Side-chain replacements in a nanobody against an excisionase family protein

The target is the excisionase family DNA binding protein of Neorhizobium alkalisoli.

Target sequence: MTLLSDEIIDGDLLMGAPAIAKFLGVTQRQVYRLTYEKIVPHFKLGGTVAARRSSLSAWMKQAEARAAA

Starting nanobody, numbered sequentially along the chain: QVQLQESGGGLVQAGGSLRLSCAASGRTFSIKWMGWFRQAPGKEREFVAAIHRFAGFTYDADSVKGRFAISRDNAKNTVYLQMNSLKPEDTAVYYCAAGKEFDTERGTLSDVYWGQGTQVTVSS

Folding the sequences together gives this model.
């Protein structure tokens, strides 16, 4: 991806673990685990964990397509 | 919305096993957690187990820990409750539930949808 902000639509950016946690329906500690282990798409802005709603939605759809244990 | 269809309940002897299933249909993307609750006659509905549909985090009530296991099949939008070493105290109507968030301290789901319930009866 050559443009980070190419399609950041109003409300697509989730800044910080609290916002990501709310979107995924998990705790902040679980967000830090998911990002540390690189399980969910995310990035850093000035040391703050961030993610796009669109990227997390795609990840969830991919997780639905896979068999899970 | 979201419809939940439970199956697998029945009568079983103490020490036996049952597997409950719950299939979700409709607008299921908004639900992040699925789980099981149960209600015995004259008692409040109590939490049994929950699983995050996408990340796979699981929680079990202390009363069933080590005996019951929740699992998922995301391709079928289905969760399962494997119930082993059943005791008469496990007799209840078991409800499938789905929601956006799970409060691990209180054992509650937010924005919850409920199934109709399936009876599990454990005879001594």
């Amino acid at each position: 991806m050559t443009l980070l902000s190419d399609e950041i639509i109003d409300g697509d950016l989730l800044m910080g673990a609290p916002a990501i946690a709310k979107f995924l329906g998990v705790t902040q500690r679980q967000v830090y685990r998911l990002t540390y282990e690189k399980i969910v798409p995310h990035f850093k802005l000035g040391g703050t964990v961030a993610a796009r709603r669109s990227s997390l939605s795609a990840w969830m759809k991919q997780a639905e397509a896979r068999a899970a244990a | 919305q979201v419809q939940l269809q439970e199956s697998g309940g029945g009568l079983v002897q103490a020490g036996g096993s049952l597997r409950l299933s719950c299939a979700a249909s409709g607008r299921t993307f908004s639900i992040k957690w699925m789980g099981w609750f149960r209600q015995a006659p004259g008692k409040e509905r109590e939490f049994v187990a929950a699983i995050h549909r996408f990340a796979g985090f699981t929680y079990d009530a202390d009363s069933v820990k080590g005996r019951f296991a929740i699992s998922r099949d995301n391709a079928k939008n289905t969760v399962y409750l494997q119930m082993n070493s059943l005791k008469p105290e496990d007799t209840a109507v078991y409800y499938c539930a789905a929601g956006k968030e799970f409060d691990t301290e209180r054992g509650t789901l937010s924005d919850v949808y409920w199934g109709q319930g399936t009876q599990v009866t454990v005879s001594s």

All structures and effects on binding described here are predicted by computation, and none has been measured in a laboratory.

1. The replacement E105D, in CDR3 of the binder, leaves predicted affinity about level. Neither glutamate nor aspartate makes a lasting contact with the target, so shortening the side chain while keeping its charge probably has little to disturb. The starting design remains the current lead.

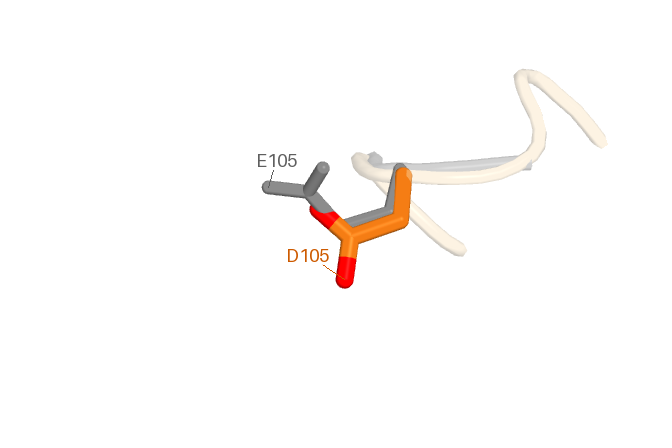
E105D, with the old side chain in gray and the new one in orange; target residues, blue in close-ups, are too distant to appear here. These views use one predicted model apiece and draw its polar contacts as dashes; the description keeps to bonds found in a majority of the models.

2. F54Y and Y59W, made together in CDR2, bring a predicted loss. In the current lead, binder F54 lies against target W59, M60, A63 and E64, and binder Y59 hydrogen-bonds to target Q30. The variant cannot be placed reliably on the target. One replacement adds a hydroxyl at a largely nonpolar patch and the other exchanges a phenol for a bulkier indole; either could be responsible.

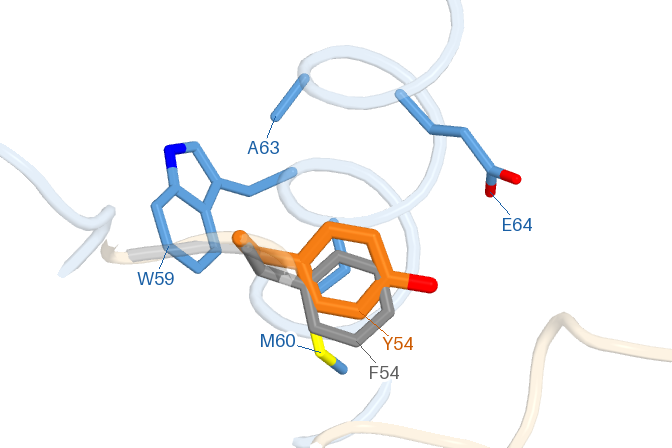
F54Y beside target W59, M60, A63 and E64.

3. K32D, in CDR1, is predicted to be damaging. The lysine rests against target L24 and M60, while the aspartate variant has no dependable binding geometry. Lysine can offer such nonpolar neighbours a long hydrocarbon stem. Aspartate lacks that stem and holds its negative charge close to the backbone, which plausibly suits the site poorly.

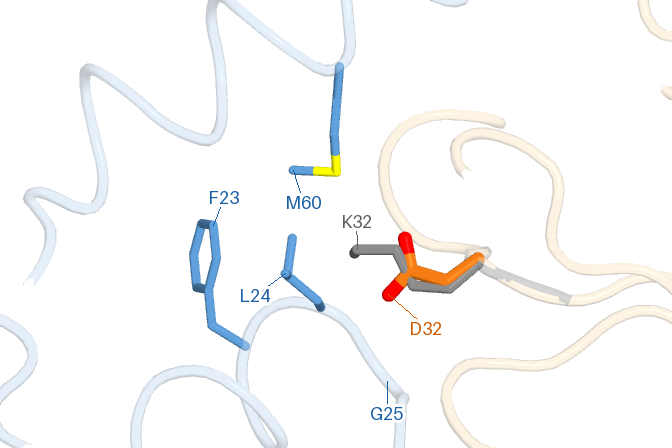
K32D, overlaid on the earlier pose, with target F23, L24, G25 and M60.

4. With H52V in CDR2 and E101H in CDR3, the modelled interface deteriorates. Binder H52 hydrogen-bonds to the backbone of target L24 and touches target V26, while binder E101 forms a salt bridge with target K22. The variant's position is uncertain. A valine side chain cannot hydrogen-bond and histidine lacks the negative charge, so both polar links are probably affected, although their shares cannot be separated.

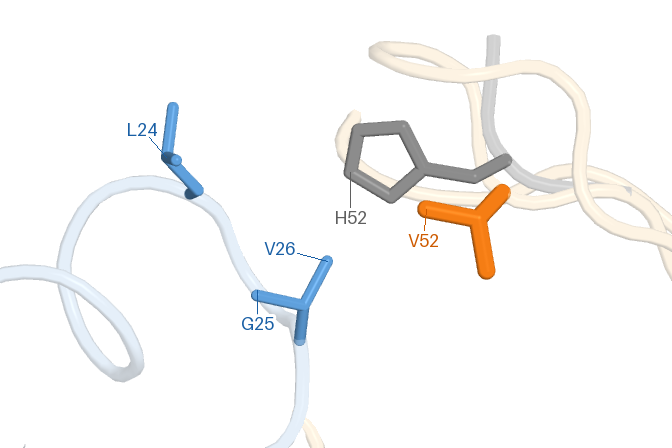
H52V, superimposed on the earlier pose, near target L24, G25 and V26.

5. Predicted affinity falls when F54L and F57H are combined in CDR2. Binder F54 covers the helical patch around target M60, and binder F57 lies across target V26, Q30, R33 and L34. No trustworthy arrangement emerges for the variant. Leucine changes the shape of one contact and histidine makes the other smaller and more polar, and either change may spoil the fit.

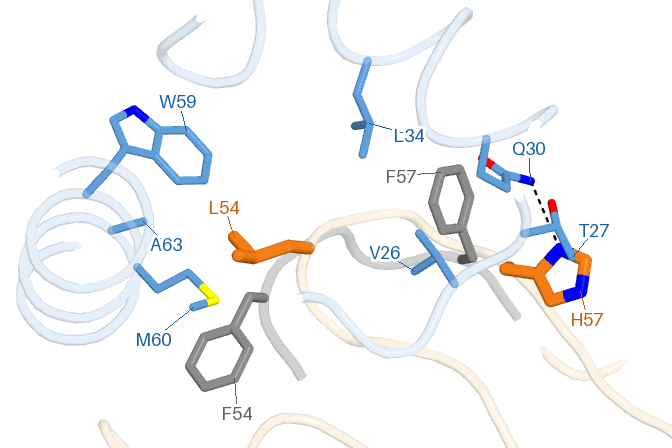
F54L and F57H among target V26, T27, Q30, L34, W59, M60 and A63.

6. A55V, also in CDR2, is predicted to be tolerated. Alanine touches target L34, and valine keeps that contact while also reaching target W59. There appears to be room for a slightly larger nonpolar group, but the added contact brings no clear benefit, and the current lead keeps alanine.

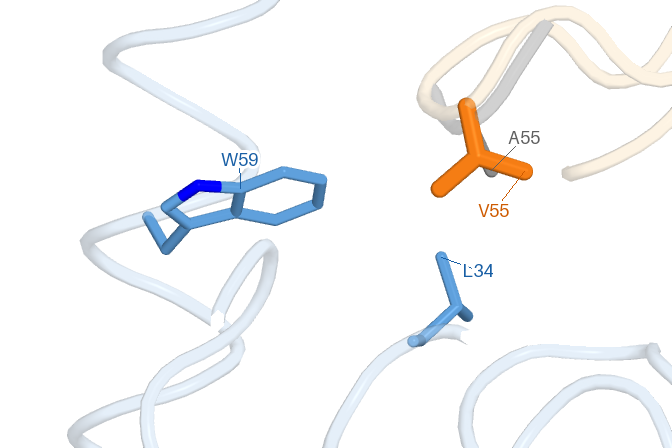
A55V next to target L34 and W59.

7. W33F, in CDR1, gives a predicted loss. The tryptophan hydrogen-bonds to the backbone of target G25, whereas the phenylalanine variant finds no well-defined placement. Phenylalanine is aromatic but has no ring NH to donate. Losing that bond may be costly while the rest of the interface stays as it is in the starting design.

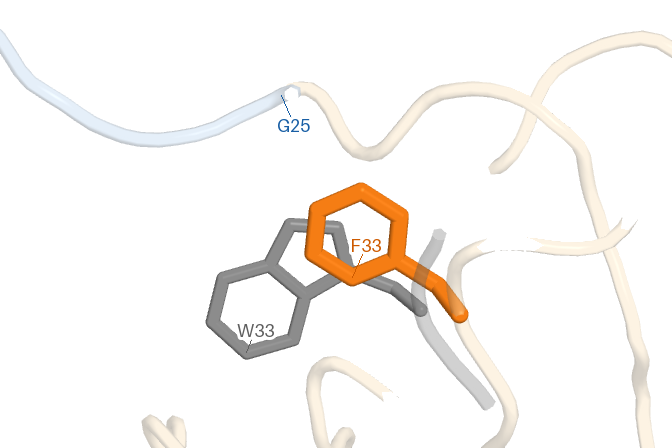
W33F beside target G25.

8. The modelled interface deteriorates with F54D in CDR2. The ring's contacts with target W59, M60, A63 and E64 give way to a complex too uncertain to interpret. A carboxylate here would face nonpolar side chains and the like charge of target E64, so the cost of shedding water and electrostatic repulsion are both plausible causes.

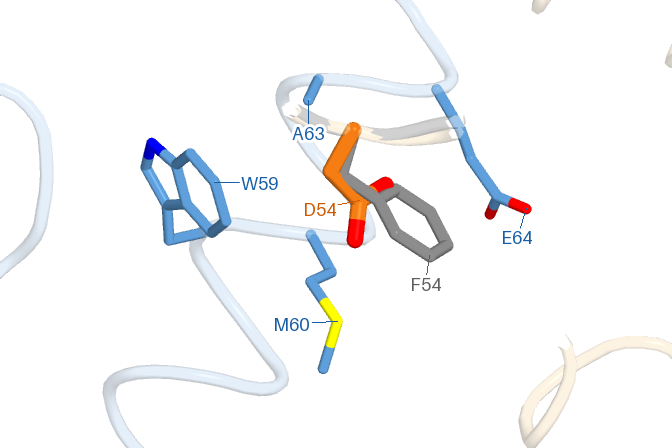
F54D, overlaid on the earlier pose, with target W59, M60, A63 and E64.

9. The adjacent CDR2 replacements R53M and F54K are predicted to be damaging. Binder R53 forms a salt bridge with target E64, at the edge of the patch covered by binder F54. The variant has no reliable pose. Methionine cannot keep the ion pair, and lysine moves the positive charge toward target W59 and M60; either effect, or both, could explain the result.

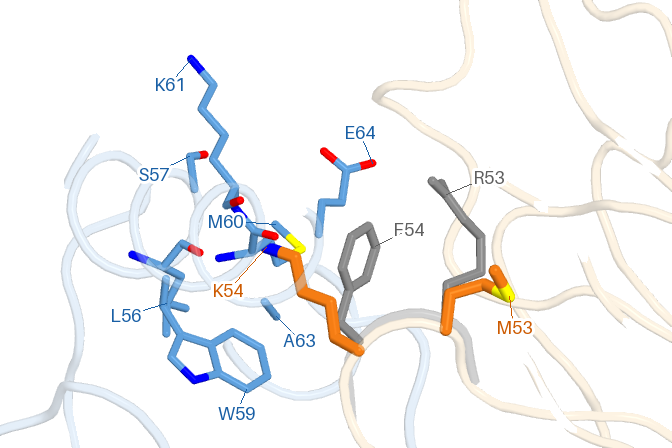
R53M and F54K, superimposed on the earlier pose, with target residues including W59, M60, K61 and E64.

10. F57Y, in CDR2, lowers predicted affinity. Phenylalanine contacts target V26, Q30, R33 and L34, and with tyrosine the binder's placement becomes doubtful. The residues differ only by a hydroxyl, which suggests that the tip of the ring has too little room, or no suitable partner, for a polar group.

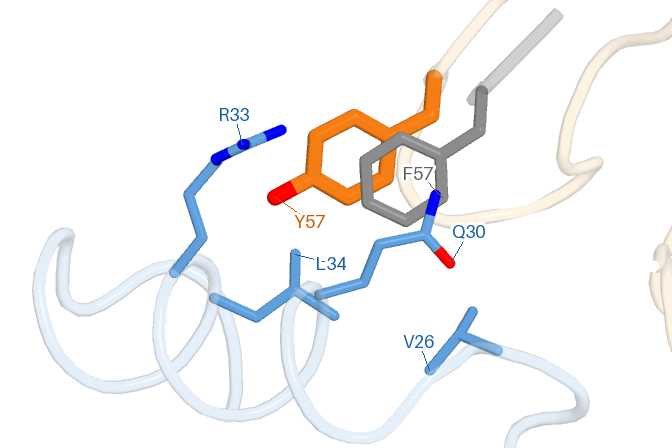
F57Y against target V26, Q30, R33 and L34.

11. A predicted loss follows the CDR2 pair H52Y and A55P. In the current lead, the histidine bonds to the backbone of target L24 and lies against target V26, and the alanine meets target L34. The new contacts cannot be assigned with confidence. Tyrosine may be too long to reproduce the hydrogen bond, and proline may distort the loop, but this step isolates neither.

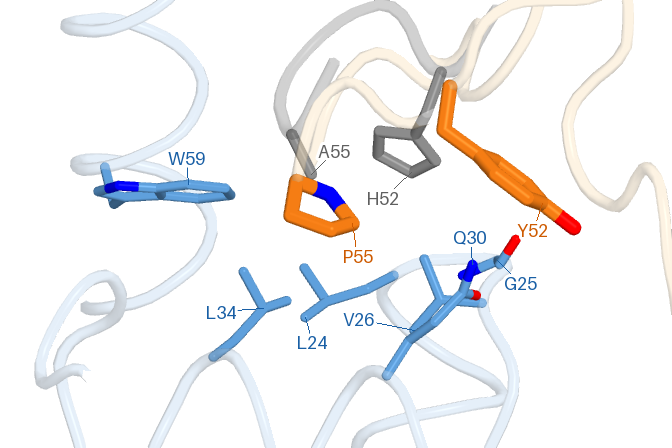
H52Y and A55P, overlaid on the earlier pose, with target L24, G25, V26, Q30, L34 and W59.

12. K32L in CDR1 and E101R in CDR3 together produce no appreciable predicted change. Leucine keeps the contact with target L24 but loses target M60. Arginine gives up the salt bridge to target K22 and only grazes target A21, K22, G25 and V26. The salt bridge therefore seems dispensable, unless the two replacements offset each other. The pair is not carried forward.

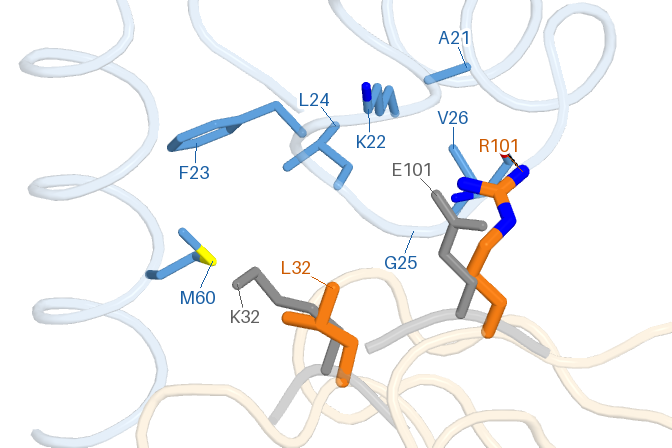
K32L and E101R with target A21 through V26 and M60.

13. On its own, F54Y is predicted to be tolerated. Tyrosine stays against target W59, M60 and E64, loses the contact with target A63 and adds a hydrogen bond to E64. The exchange appears roughly even, so the starting design remains the current lead. The loss in step 2 now points toward Y59W, alone or in combination with this tyrosine.

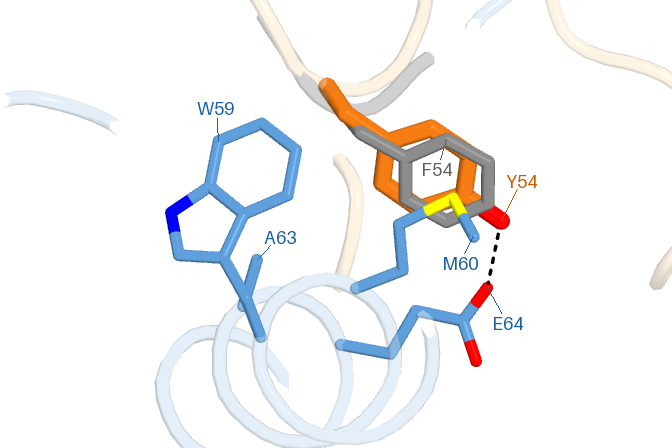
F54Y facing target W59, M60, A63 and E64.

14. With E101R and T104S, both in CDR3, predicted affinity rises. Binder position 101 trades its salt bridge with target K22 for packing against target G25, where the lack of a side chain leaves the backbone accessible. Neither threonine nor serine at binder position 104 holds a persistent contact. The contacts do not clearly explain the gain, and neither replacement can take sole credit. Both enter the current lead.

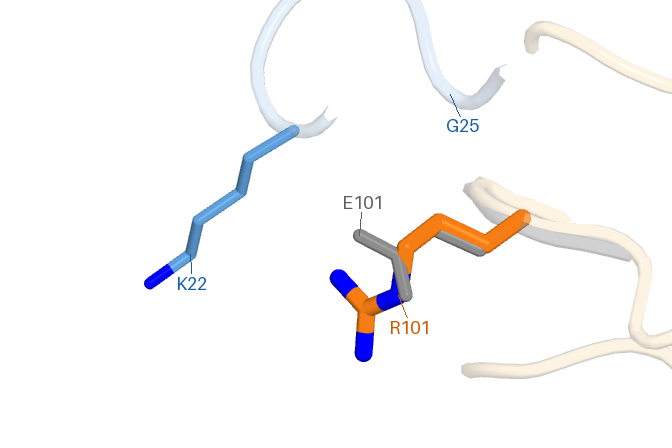
E101R near target K22 and G25.

15. W33L in CDR1 and F54S in CDR2 cause a large predicted loss. In the current lead, binder W33 bonds to the backbone of target G25, and binder F54 lies on target W59, M60 and E64. The variant yields no credible pose. Leucine offers neither a ring nor a side-chain donor, and serine brings a small polar group to a mostly nonpolar patch, so the pair may remove contacts without supplying alternatives.

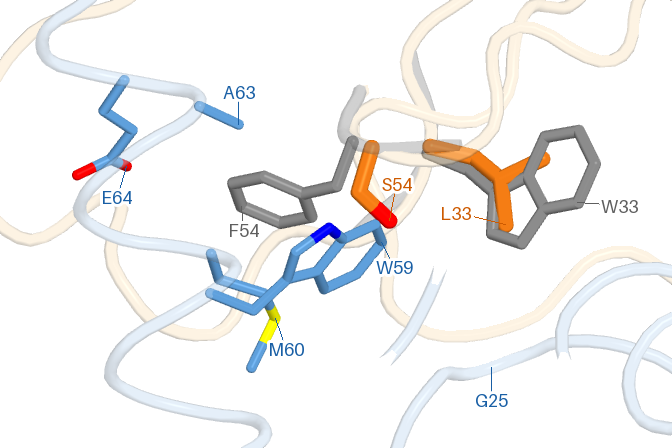
W33L and F54S, superimposed on the earlier pose, with target G25, W59, M60, A63 and E64.

16. When K32L in CDR1 is paired with Y59Q in CDR2, the modelled interface deteriorates. Leucine again keeps target L24 and loses target M60, while glutamine fails to maintain the tyrosine's hydrogen bond to target Q30. Binder F29 also comes away from target S57 and M60. Since K32L is tolerated alongside E101R in step 12, Y59Q is the likelier cause, perhaps because glutamine lacks the reach and rigidity of tyrosine.

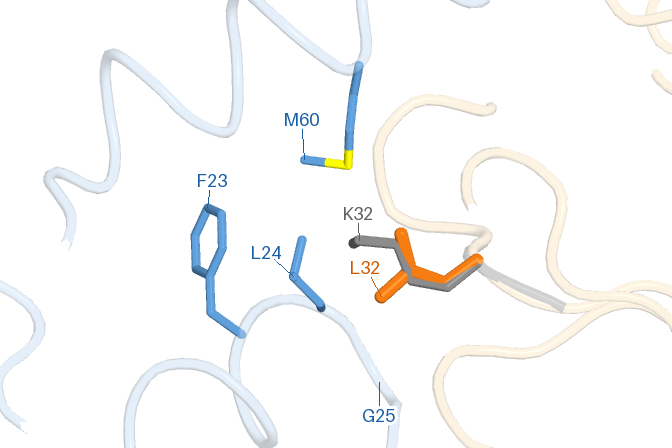
K32L beside target F23, L24, G25 and M60.

17. W33F in CDR1 and F54A in CDR2 are together predicted to be advantageous. The binder shifts on the target. Its F33 lies against target V26 in place of the tryptophan's bond to G25, and its A54 touches only target M60. Binder A55 gains target W59 and M60, and binder Y59 now rests against target Q30. Meanwhile, binder F29 leaves target S57 and M60, and binder K32 also leaves M60. Given the loss with W33F in step 7, the small alanine may permit a seating that suits the new ring. Both replacements join the current lead.

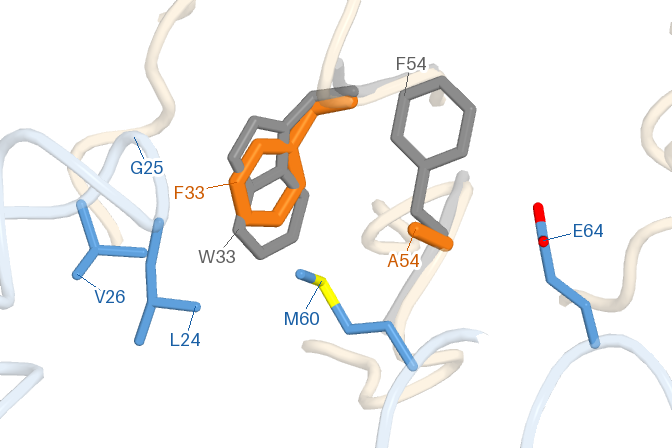
W33F and F54A, with the old binder laid onto the new pose, near target L24, G25, V26, M60 and E64.

18. A54F restores the CDR2 ring, and predicted affinity falls sharply. Alanine sits against target M60, whereas the phenylalanine variant has no convincing placement. This step isolates position 54 and suggests that the shifted binder has no room for a ring there. It also agrees with step 7, the other design that combines binder F33 with F54. Alanine stays.

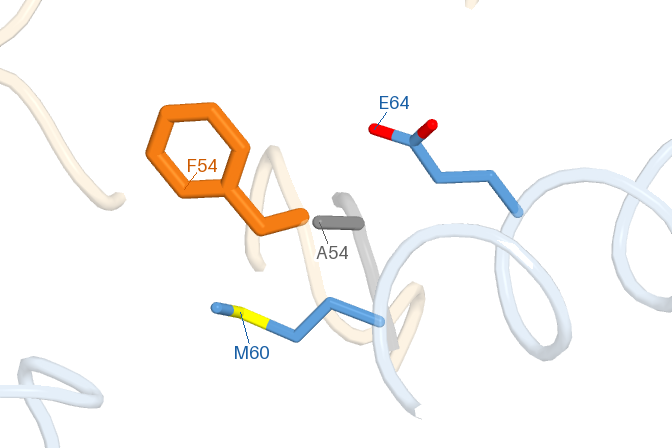
A54F beside target M60 and E64.

19. K100S, in CDR3, brings a predicted gain. Lysine and serine each only brush target G25, so direct contacts do not account for it. Removing a long, positively charged side chain might alter the loop's shape or its electrostatics, but this is conjecture. The replacement is kept.

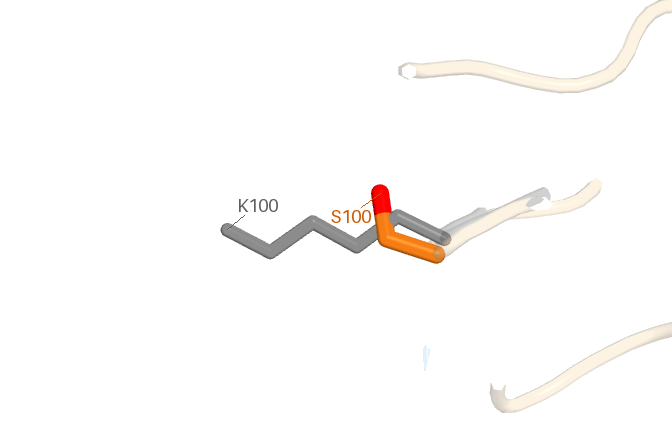
K100S, with no target residue near enough to be drawn.

The best design overall comes from step 19 and carries W33F, F54A, K100S, E101R and T104S. It shows a large predicted gain over the starting nanobody, and its interface is modelled with moderate confidence.

Final sequence: QVQLQESGGGLVQAGGSLRLSCAASGRTFSIKFMGWFRQAPGKEREFVAAIHRAAGFTYDADSVKGRFAISRDNAKNTVYLQMNSLKPEDTAVYYCAAGSRFDSERGTLSDVYWGQGTQVTVSS

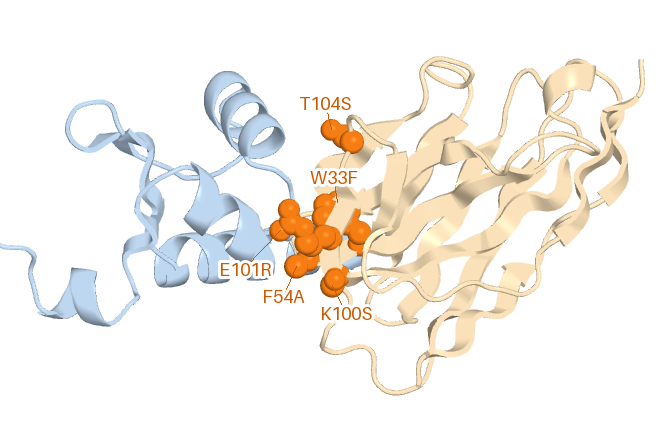
The whole final complex, with the target in pale blue, the binder in pale orange and the side chains that differ from the start as orange spheres.

Against this target, the predictions favor a binder that covers the nonpolar side chains of target L24, V26, L34, W59 and M60 with a matched set of large and small residues. In the final binder, F33 meets target V26, and F57 spans target V26, L34 and W59. Alanines at binder positions 54 and 55 sit against target M60, with A55 also reaching W59. Binder position 32 appears to need a hydrocarbon stretch, such as that of lysine, against target L24. Binder positions 33 and 54 are best chosen together, since F33 is favored with A54 and disfavored with F54.

Around this core, the favored design keeps hydrogen bonds from binder H52 to the backbone of target L24, from binder Y59 to target Q30, and from framework N74 to target E64. Its CDR3, with a small serine at position 100, follows the target from G25 to Q30. Binder R101 lies on target G25 and bonds to the V26 backbone, while the backbone of binder F102 bonds to target G25 and Q30, and that of S104 to Q30. Binder D103 touches target T27, and binder E105 forms a salt bridge with target R29.

The predictions disfavor aspartate at binder positions 32 and 54, and a hydroxyl on the ring at position 57. They also argue against replacing binder H52 or Y59, although that evidence comes only from paired replacements.